# Mutating a minibinder against a nuclear transport factor 2 family protein

The target was a nuclear transport factor 2 family protein from an uncultured Aquimarina species.

Target sequence: MLTKETIENFISSVEKEPHDKVIEKFYADDASIQENQNKPRVGKENLIKNEQGMLSKASSVNSKCIRPFFQIENKVIIKWKFRFEWKDNTVTEIEELAYQEWEGNKIKREQFFYDPKQFIPKKRIE

Starting binder sequence: ERKRMTRADHIALLQRLAEAPDQDDFARILIEAIERYPDITLEEIEAFLEAGYDADEVERYLRR

The two are predicted to dock like this:
Amino acid sequence: MLTKETIENFISSVEKEPHDKVIEKFYADDASIQENQNKPRVGKENLIKNEQGMLSKASSVNSKCIRPFFQIENKVIIKWKFRFEWKDNTVTEIEELAYQEWEGNKIKREQFFYDPKQFIPKKRIE
Amino acid sequence: ERKRMTRADHIALLQRLAEAPDQDDFARILIEAIERYPDITLEEIEAFLEAGYDADEVERYLRR
């Protein structure tokens, strides 16, 4: 049974660790991630490579869970706020909602919902 | 066959979410909506979240 402690450990990891390492620790080998209604990306190795590609362009990533999260059995909903500072001195701030289906202590399926216009980079304000 | 959320479905779900007696019932209704309507958008989900976090709901949490 998926516990709140496991979910809290996952949230802490997203907030504190590089996201490719979070995928390695918490996602099933055949896990899928779907962005809005797009075709899902499938397979933990593919998910890690996709995340590493994005991280290579960033100078920093700030991740924050917007509480509360919701859970019924193995299904979880988490709202996130992310701030990406890119190496080209632009910034992306996004809010998105994650719907997750867990299998044991690993995420099997995840879908993110967000407004794609948030990904338009803006100049960093210092 | 894909289901599309009608206006009547949307209103009924908003009413159920606003009337949910606790966080578990709210979560169950929200998850049911996401699973039942695979074409659901962020805008539709945000409206559901707003139904659960209105001023009366915040005030009830503060009184506990």

Every structure and effect on binding described here was a computed estimate, not a measurement.

## 1. Ala27Met

The binder's Ala27, in helix 2, rested against the target's Phe70 and Ile72. For the Ala27Met variant, binding to the target probably deteriorated. The complex could not be modelled reliably, leaving the new contacts unknown. Methionine may have been too long for a space that suited a methyl group. The starting design remained the baseline.

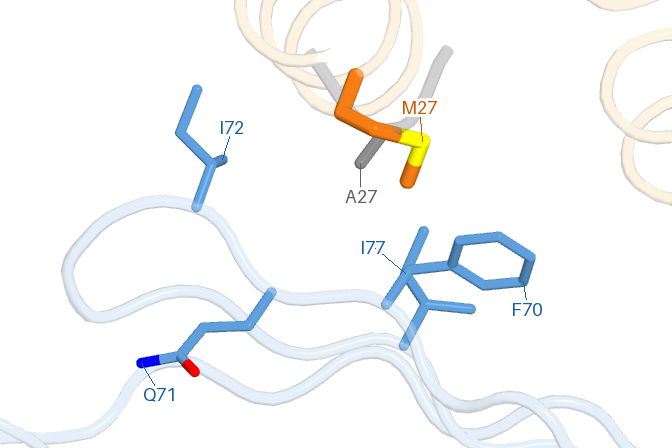
Ala27Met near the target's Phe70 and Ile72, with the old side chain gray, the new one orange and target residues blue. Throughout, dashed lines are the polar contacts of just the one model drawn; a bond that most other predictions lack is treated as absent in the text.

## 2. Leu30Phe

Leu30, in binder helix 2, touched the target's Ile77. Predicted binding after Leu30Phe was about the same. The ring reached the target's Phe70 and Leu97 as well as Ile77, so this hydrophobic patch apparently had room for it without rewarding it. Leucine stayed.

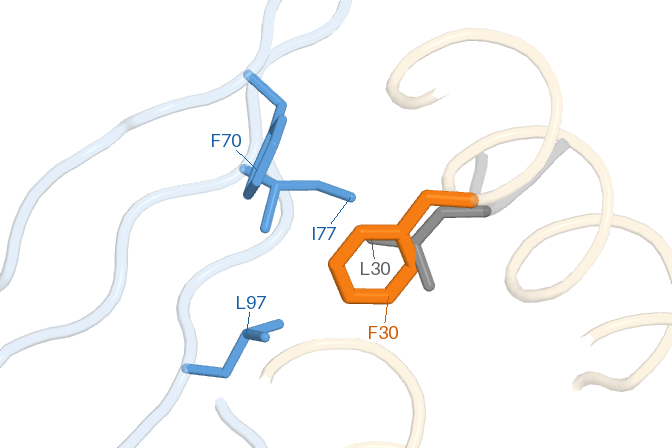
Leu30Phe with the target's Phe70, Ile77 and Leu97.

## 3. Glu46Asn

Glu46, in binder helix 3, formed a salt bridge with the target's Lys79. Introduced into this binder, Glu46Asn was a large predicted improvement for binding. Asparagine hydrogen-bonded to both Lys79 and Glu95 of the target. A neutral amide may have suited these oppositely charged neighbours better than a carboxylate, which would attract one but repel the other. This variant became the baseline.

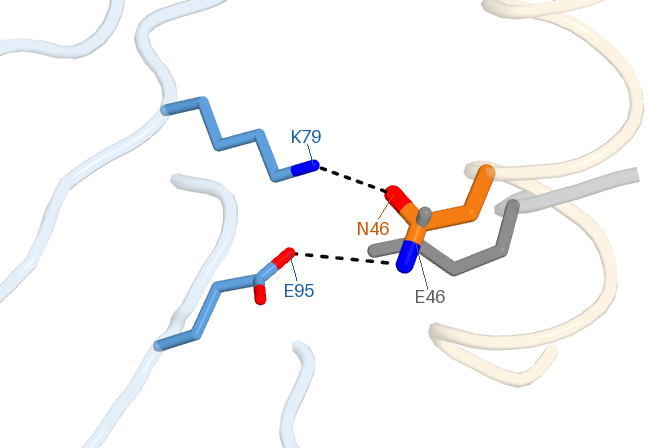
Glu46Asn with the target's Lys79 and Glu95.

## 4. Ile29Leu and Leu42Phe

The binder's Ile29, in helix 2, had no lasting target contact, while Leu42, in helix 3, lay against the target's Glu95 and Tyr114. For this double variant, binding probably weakened. Leu29 stayed out of contact, and Phe42 touched the target's Phe113 and Tyr114. Both binder positions 42 and 46 lost contact with Glu95, a possible cause, although the two mutations could not be judged separately. Neither was kept.

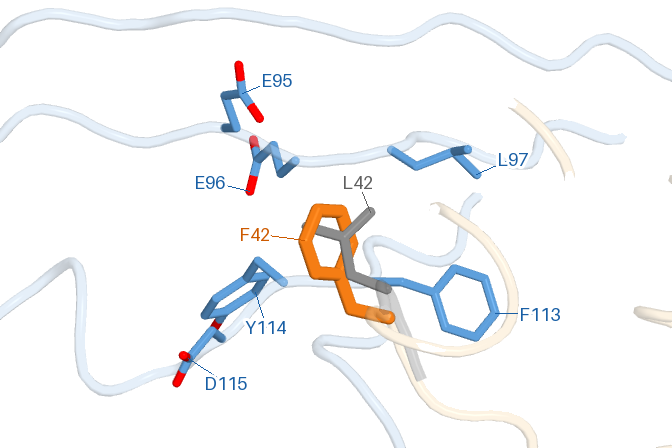
Leu42Phe with the target's Glu95, Phe113 and Tyr114.

## 5. Ile31Gln

Ile31, in binder helix 2, nestled among the target's Ile72, Lys75, Ile77 and Tyr99. Predicted binding after Ile31Gln was sharply reduced, and no trustworthy arrangement of the complex emerged. Burying an amide costs hydrogen bonds to water, and this largely nonpolar site probably offered little in return. Isoleucine stayed.

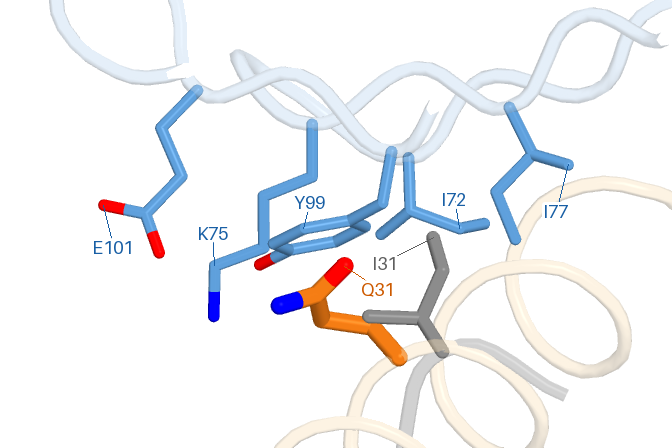
Ile31Gln, overlaid on the earlier design's pose, with the target's Ile72, Lys75, Ile77 and Tyr99.

## 6. Ile40Leu

The binder's Ile40, in the loop between helices 2 and 3, leaned on the target's Phe113. Ile40Leu was a predicted setback for binding. Leucine only grazed the target's Gln37 and Phe113. The two side chains are isomers, so the branch point, closer to the backbone in isoleucine, probably mattered. The baseline stood.

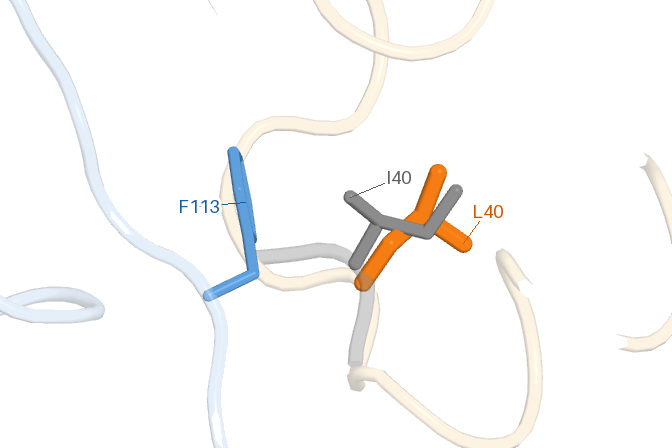
Ile40Leu with the target's Phe113.

## 7. Leu42Tyr and Ile45Leu

In binder helix 3, Leu42 touched the target's Glu95 and Tyr114, and Ile45 touched its Leu97 and Phe113. For this pair of mutations, binding probably improved. Leu45 kept the same partners. Tyr42 spread across the target's Glu95, Glu96, Leu97, Phe113 and Tyr114 and hydrogen-bonded to Glu95, while the binder's Asn46 lost its bond to that residue. Tyrosine's ring and hydroxyl offered a plausible explanation, but the variant did not isolate them from Ile45Leu. Both mutations entered the baseline.

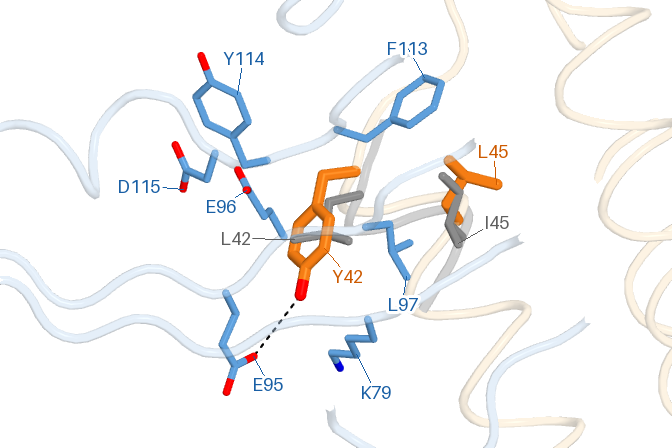
Leu42Tyr and Ile45Leu with the target's Glu95, Leu97, Phe113 and Tyr114.

## 8. Ile40Leu

In the new baseline, the binder's Ile40 touched the target's Phe113 and made a backbone hydrogen bond to its Gln37. Binding after Ile40Leu was tentatively predicted to fall. The backbone bond survived, but the Phe113 contact vanished, again suggesting that leucine had the less suitable shape. It was discarded.

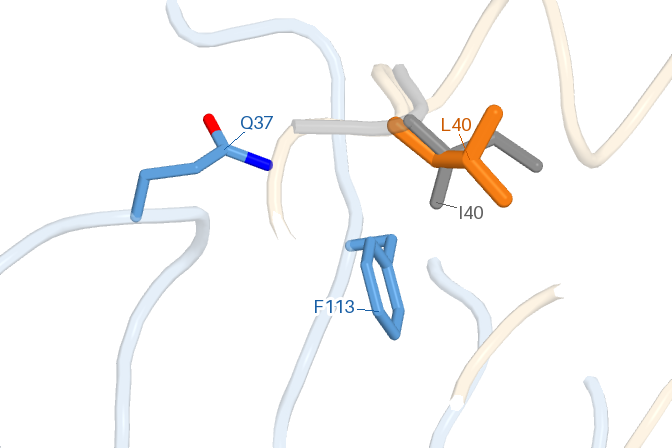
Ile40Leu with the target's Gln37 and Phe113.

## 9. Tyr42Lys

The binder's Tyr42 hydrogen-bonded to the target's Glu95 and covered the surface from there to Tyr114. Tyr42Lys was a major predicted setback for binding. Lysine formed a salt bridge with Glu95 and still touched Phe113 and Tyr114, but lost the target's Glu96 and Leu97. An ion pair apparently could not replace the broad ring, and tyrosine stayed.

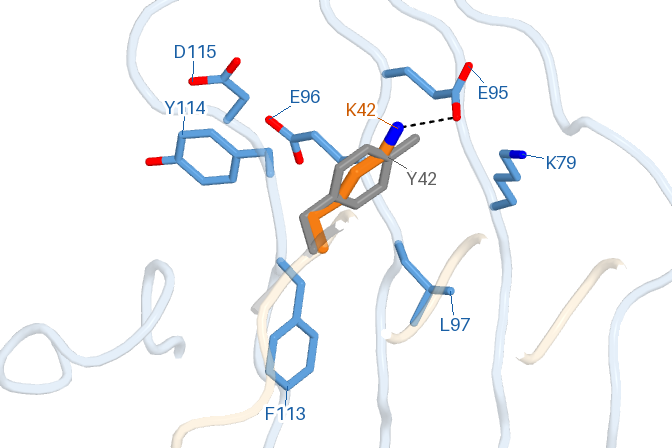
Tyr42Lys with the target's Glu95, Glu96, Leu97, Phe113 and Tyr114.

## 10. Asn46Trp

The binder's Asn46 hydrogen-bonded to the target's Lys79. For the Asn46Trp variant, binding probably deteriorated. Tryptophan lost that bond and merely brushed the target's Asp115, while the binder's Tyr42 slipped off the target's Leu97. The bulky indole seemed to disturb its neighbours without finding a pocket of its own. Asparagine stayed.

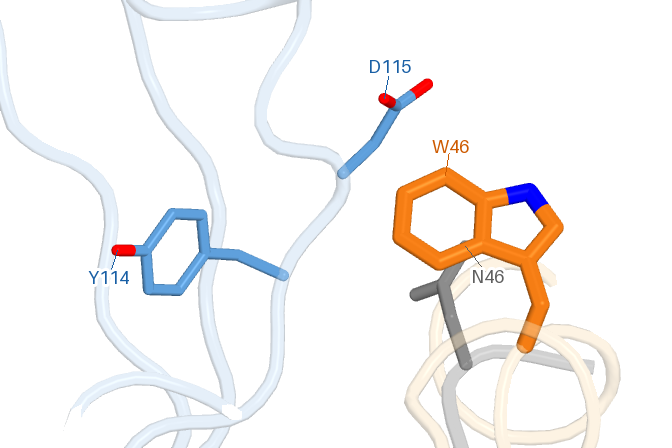
Asn46Trp, with the old binder overlaid on the new pose, near the target's Tyr114 and Asp115.

## 11. Leu17Ala

Leu17, in binder helix 1, had no regular contact with the target. Predicted binding after Leu17Ala was improved. Alanine made no contact either, and the binder's Ile31 lost touch with the target's Ile77, so the contacts did not explain the gain. A shift in the binder's internal packing was one possibility. This variant became the baseline.

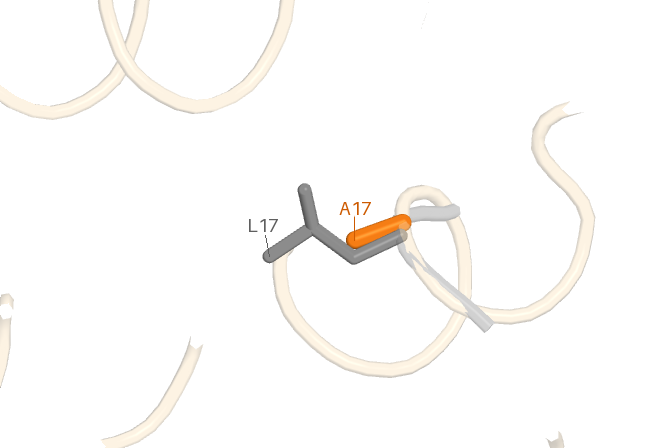
Leu17Ala, with no target residue near enough to be drawn.

## 12. Tyr42Gln

The binder's Tyr42 still lay across both target strands, with its hydrogen bond to Glu95. Tyr42Gln was predicted to set binding back. Glutamine touched only the target's Phe113 and Tyr114. Although it could in principle donate a hydrogen bond, it made none to Glu95, perhaps for lack of reach. It was not kept.

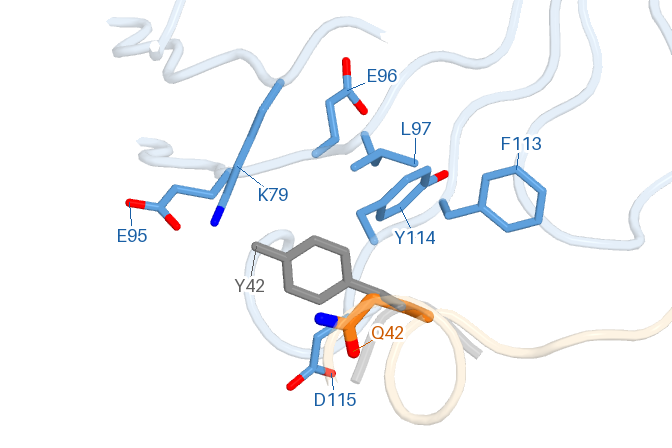
Tyr42Gln with the target's Glu95, Leu97, Phe113 and Tyr114.

## 13. Ile40Val and Tyr42Asn

The binder's Ile40 met the target's Gln37 and Phe113, and Tyr42 held its broad patch around the target's Glu95. For this double variant, binding probably declined. Valine, branched like isoleucine, preserved both contacts, whereas asparagine retained only the target's Phe113 and Tyr114. The resemblance to Tyr42Gln pointed toward position 42, without clearing valine. Neither mutation was kept.

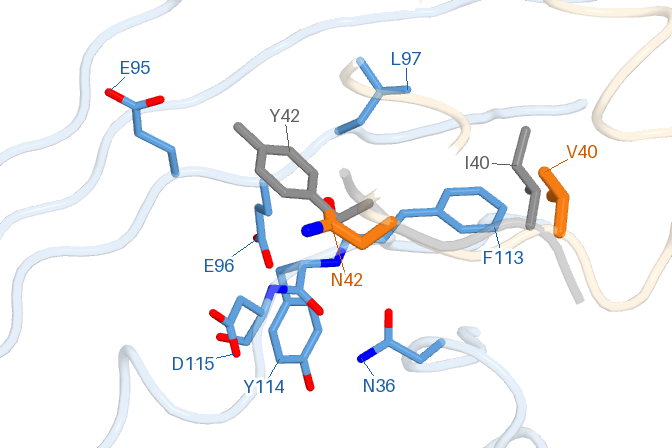
Ile40Val and Tyr42Asn with the target's Glu95, Leu97, Phe113 and Tyr114.

## 14. Leu49Ile and Glu57Lys

Leu49, in binder helix 3, touched the target's Phe70, Lys79 and Leu97, while Glu57, in helix 4, had no stable target partner. Predicted binding after both mutations was essentially unchanged. Ile49 gave up Lys79 but kept the two hydrophobic partners, which may have sufficed, and Lys57 remained out of contact. The baseline stood.

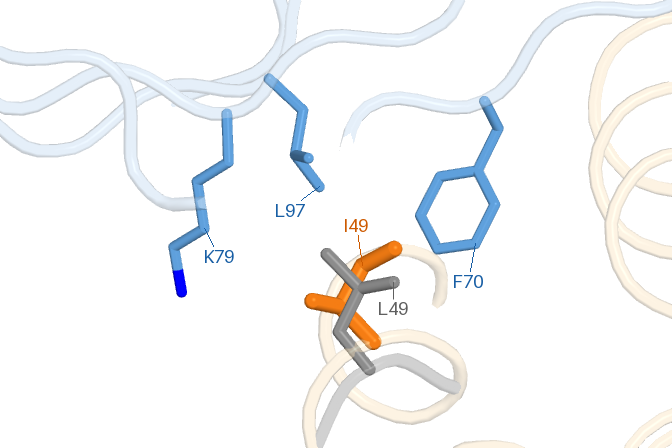
Leu49Ile with the target's Phe70, Lys79 and Leu97.

## 15. Ile34Val

Ile34, in binder helix 2, sat against the target's Ile77, Tyr99 and Phe113. Ile34Val was a roughly neutral change for predicted binding. The shorter valine lost Ile77 but kept both aromatic partners, and the binder's Ile31 regained Ile77, possibly compensating. Isoleucine stayed.

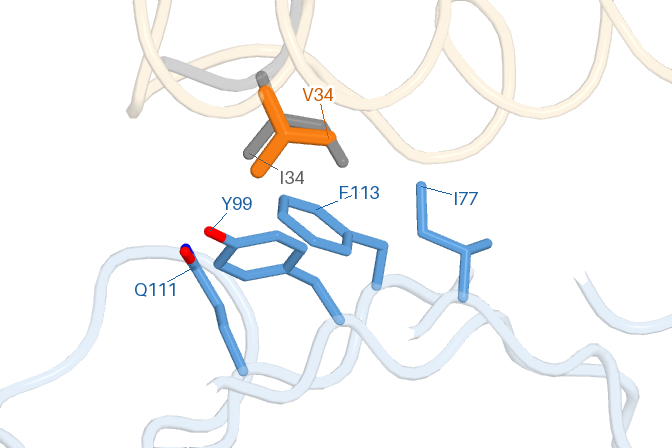
Ile34Val with the target's Ile77, Tyr99 and Phe113.

## 16. Tyr42Trp

The binder's Tyr42 combined a hydrogen bond to the target's Glu95 with packing on Glu95, Glu96, Leu97, Phe113 and Tyr114. For the Tyr42Trp variant, binding probably weakened. Tryptophan kept all that packing and added the target's Asp115, but lost the hydrogen bond. Coverage alone therefore seemed insufficient without a well-placed polar group. Tyrosine stayed.

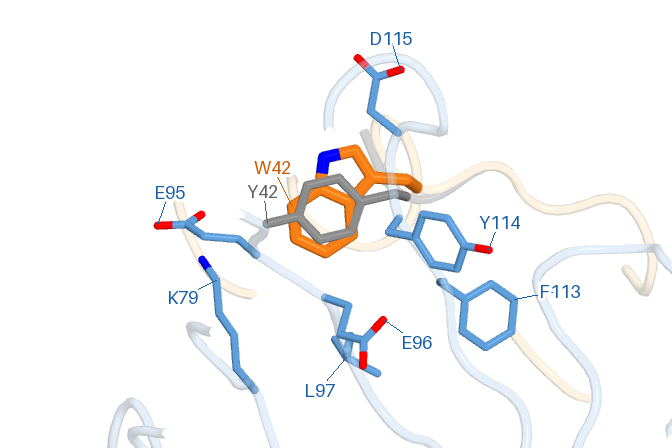
Tyr42Trp with the target's Glu95, Leu97, Phe113, Tyr114 and Asp115.

## 17. His10Arg and Pro21Glu

Neither the binder's His10, in helix 1, nor Pro21, in the following loop, consistently touched the target. Predicted binding after both mutations was greatly reduced. The new residues also stayed out of contact, and small shifts at the interface did not explain the drop. Removing proline might have loosened the loop that leads into helix 2, but either mutation could have been responsible. Both were discarded.

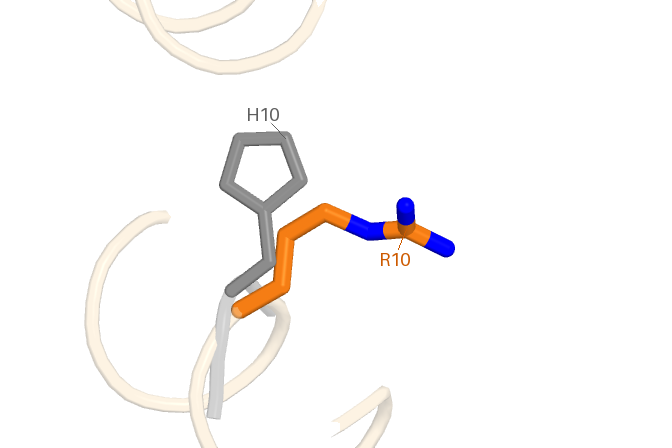
His10Arg, with no target residue close enough to appear.

## 18. Leu49Ile

The binder's Leu49, which touched the target's Phe70, Lys79 and Leu97, was now mutated alone. Leu49Ile was predicted to be about neutral for binding. Isoleucine again kept Phe70 and Leu97, and the binder's Glu50 picked up a salt bridge with the target's Lys79. Either branched shape seemed acceptable here, and leucine stayed.

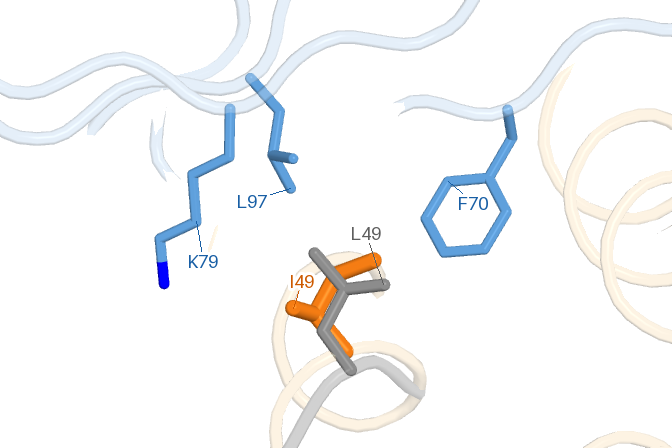
Leu49Ile alongside the target's Phe70, Lys79 and Leu97.

## What the predictions favored

The best design was variant 11, carrying Leu17Ala, Leu42Tyr, Ile45Leu and Glu46Asn. It had a confidently modelled interface and was predicted to bind far better than the start.

Final binder sequence: ERKRMTRADHIALLQRAAEAPDQDDFARILIEAIERYPDITYEELNAFLEAGYDADEVERYLRR

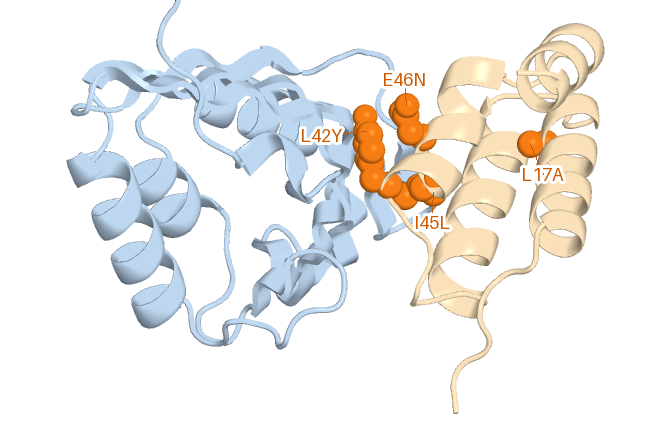
The final complex, with the target pale blue, the binder pale orange and side chains that differ from the start as orange spheres.

The predictions favored a hydrophobic face on binder helix 2 against the target's Phe70, Ile72, Ile77, Tyr99 and Phe113. Small alanine suited binder position 27 and isoleucine suited 31, while 30 tolerated phenylalanine and 34 tolerated valine. Two polar binder residues flanked this face, though neither was varied: Gln23 bonded to the backbone of the target's Phe69, and Glu35 to its Lys75 and Tyr99.

In the binder's loop, isoleucine at 40 was preferred over leucine against the target's Phe113. Helix 3 did best with tyrosine at 42, supplying both broad packing and a hydrogen bond to the target's Glu95, and with neutral asparagine at 46 beside the target's Lys79. Aliphatic residues at binder positions 45 and 49 covered the target's Leu97.

The predictions argued against methionine at binder position 27, glutamine at 31, tryptophan or the original glutamate at 46, and every replacement tried for Tyr42. They also favored caution away from the interface, where mutations shifted predicted binding in both directions.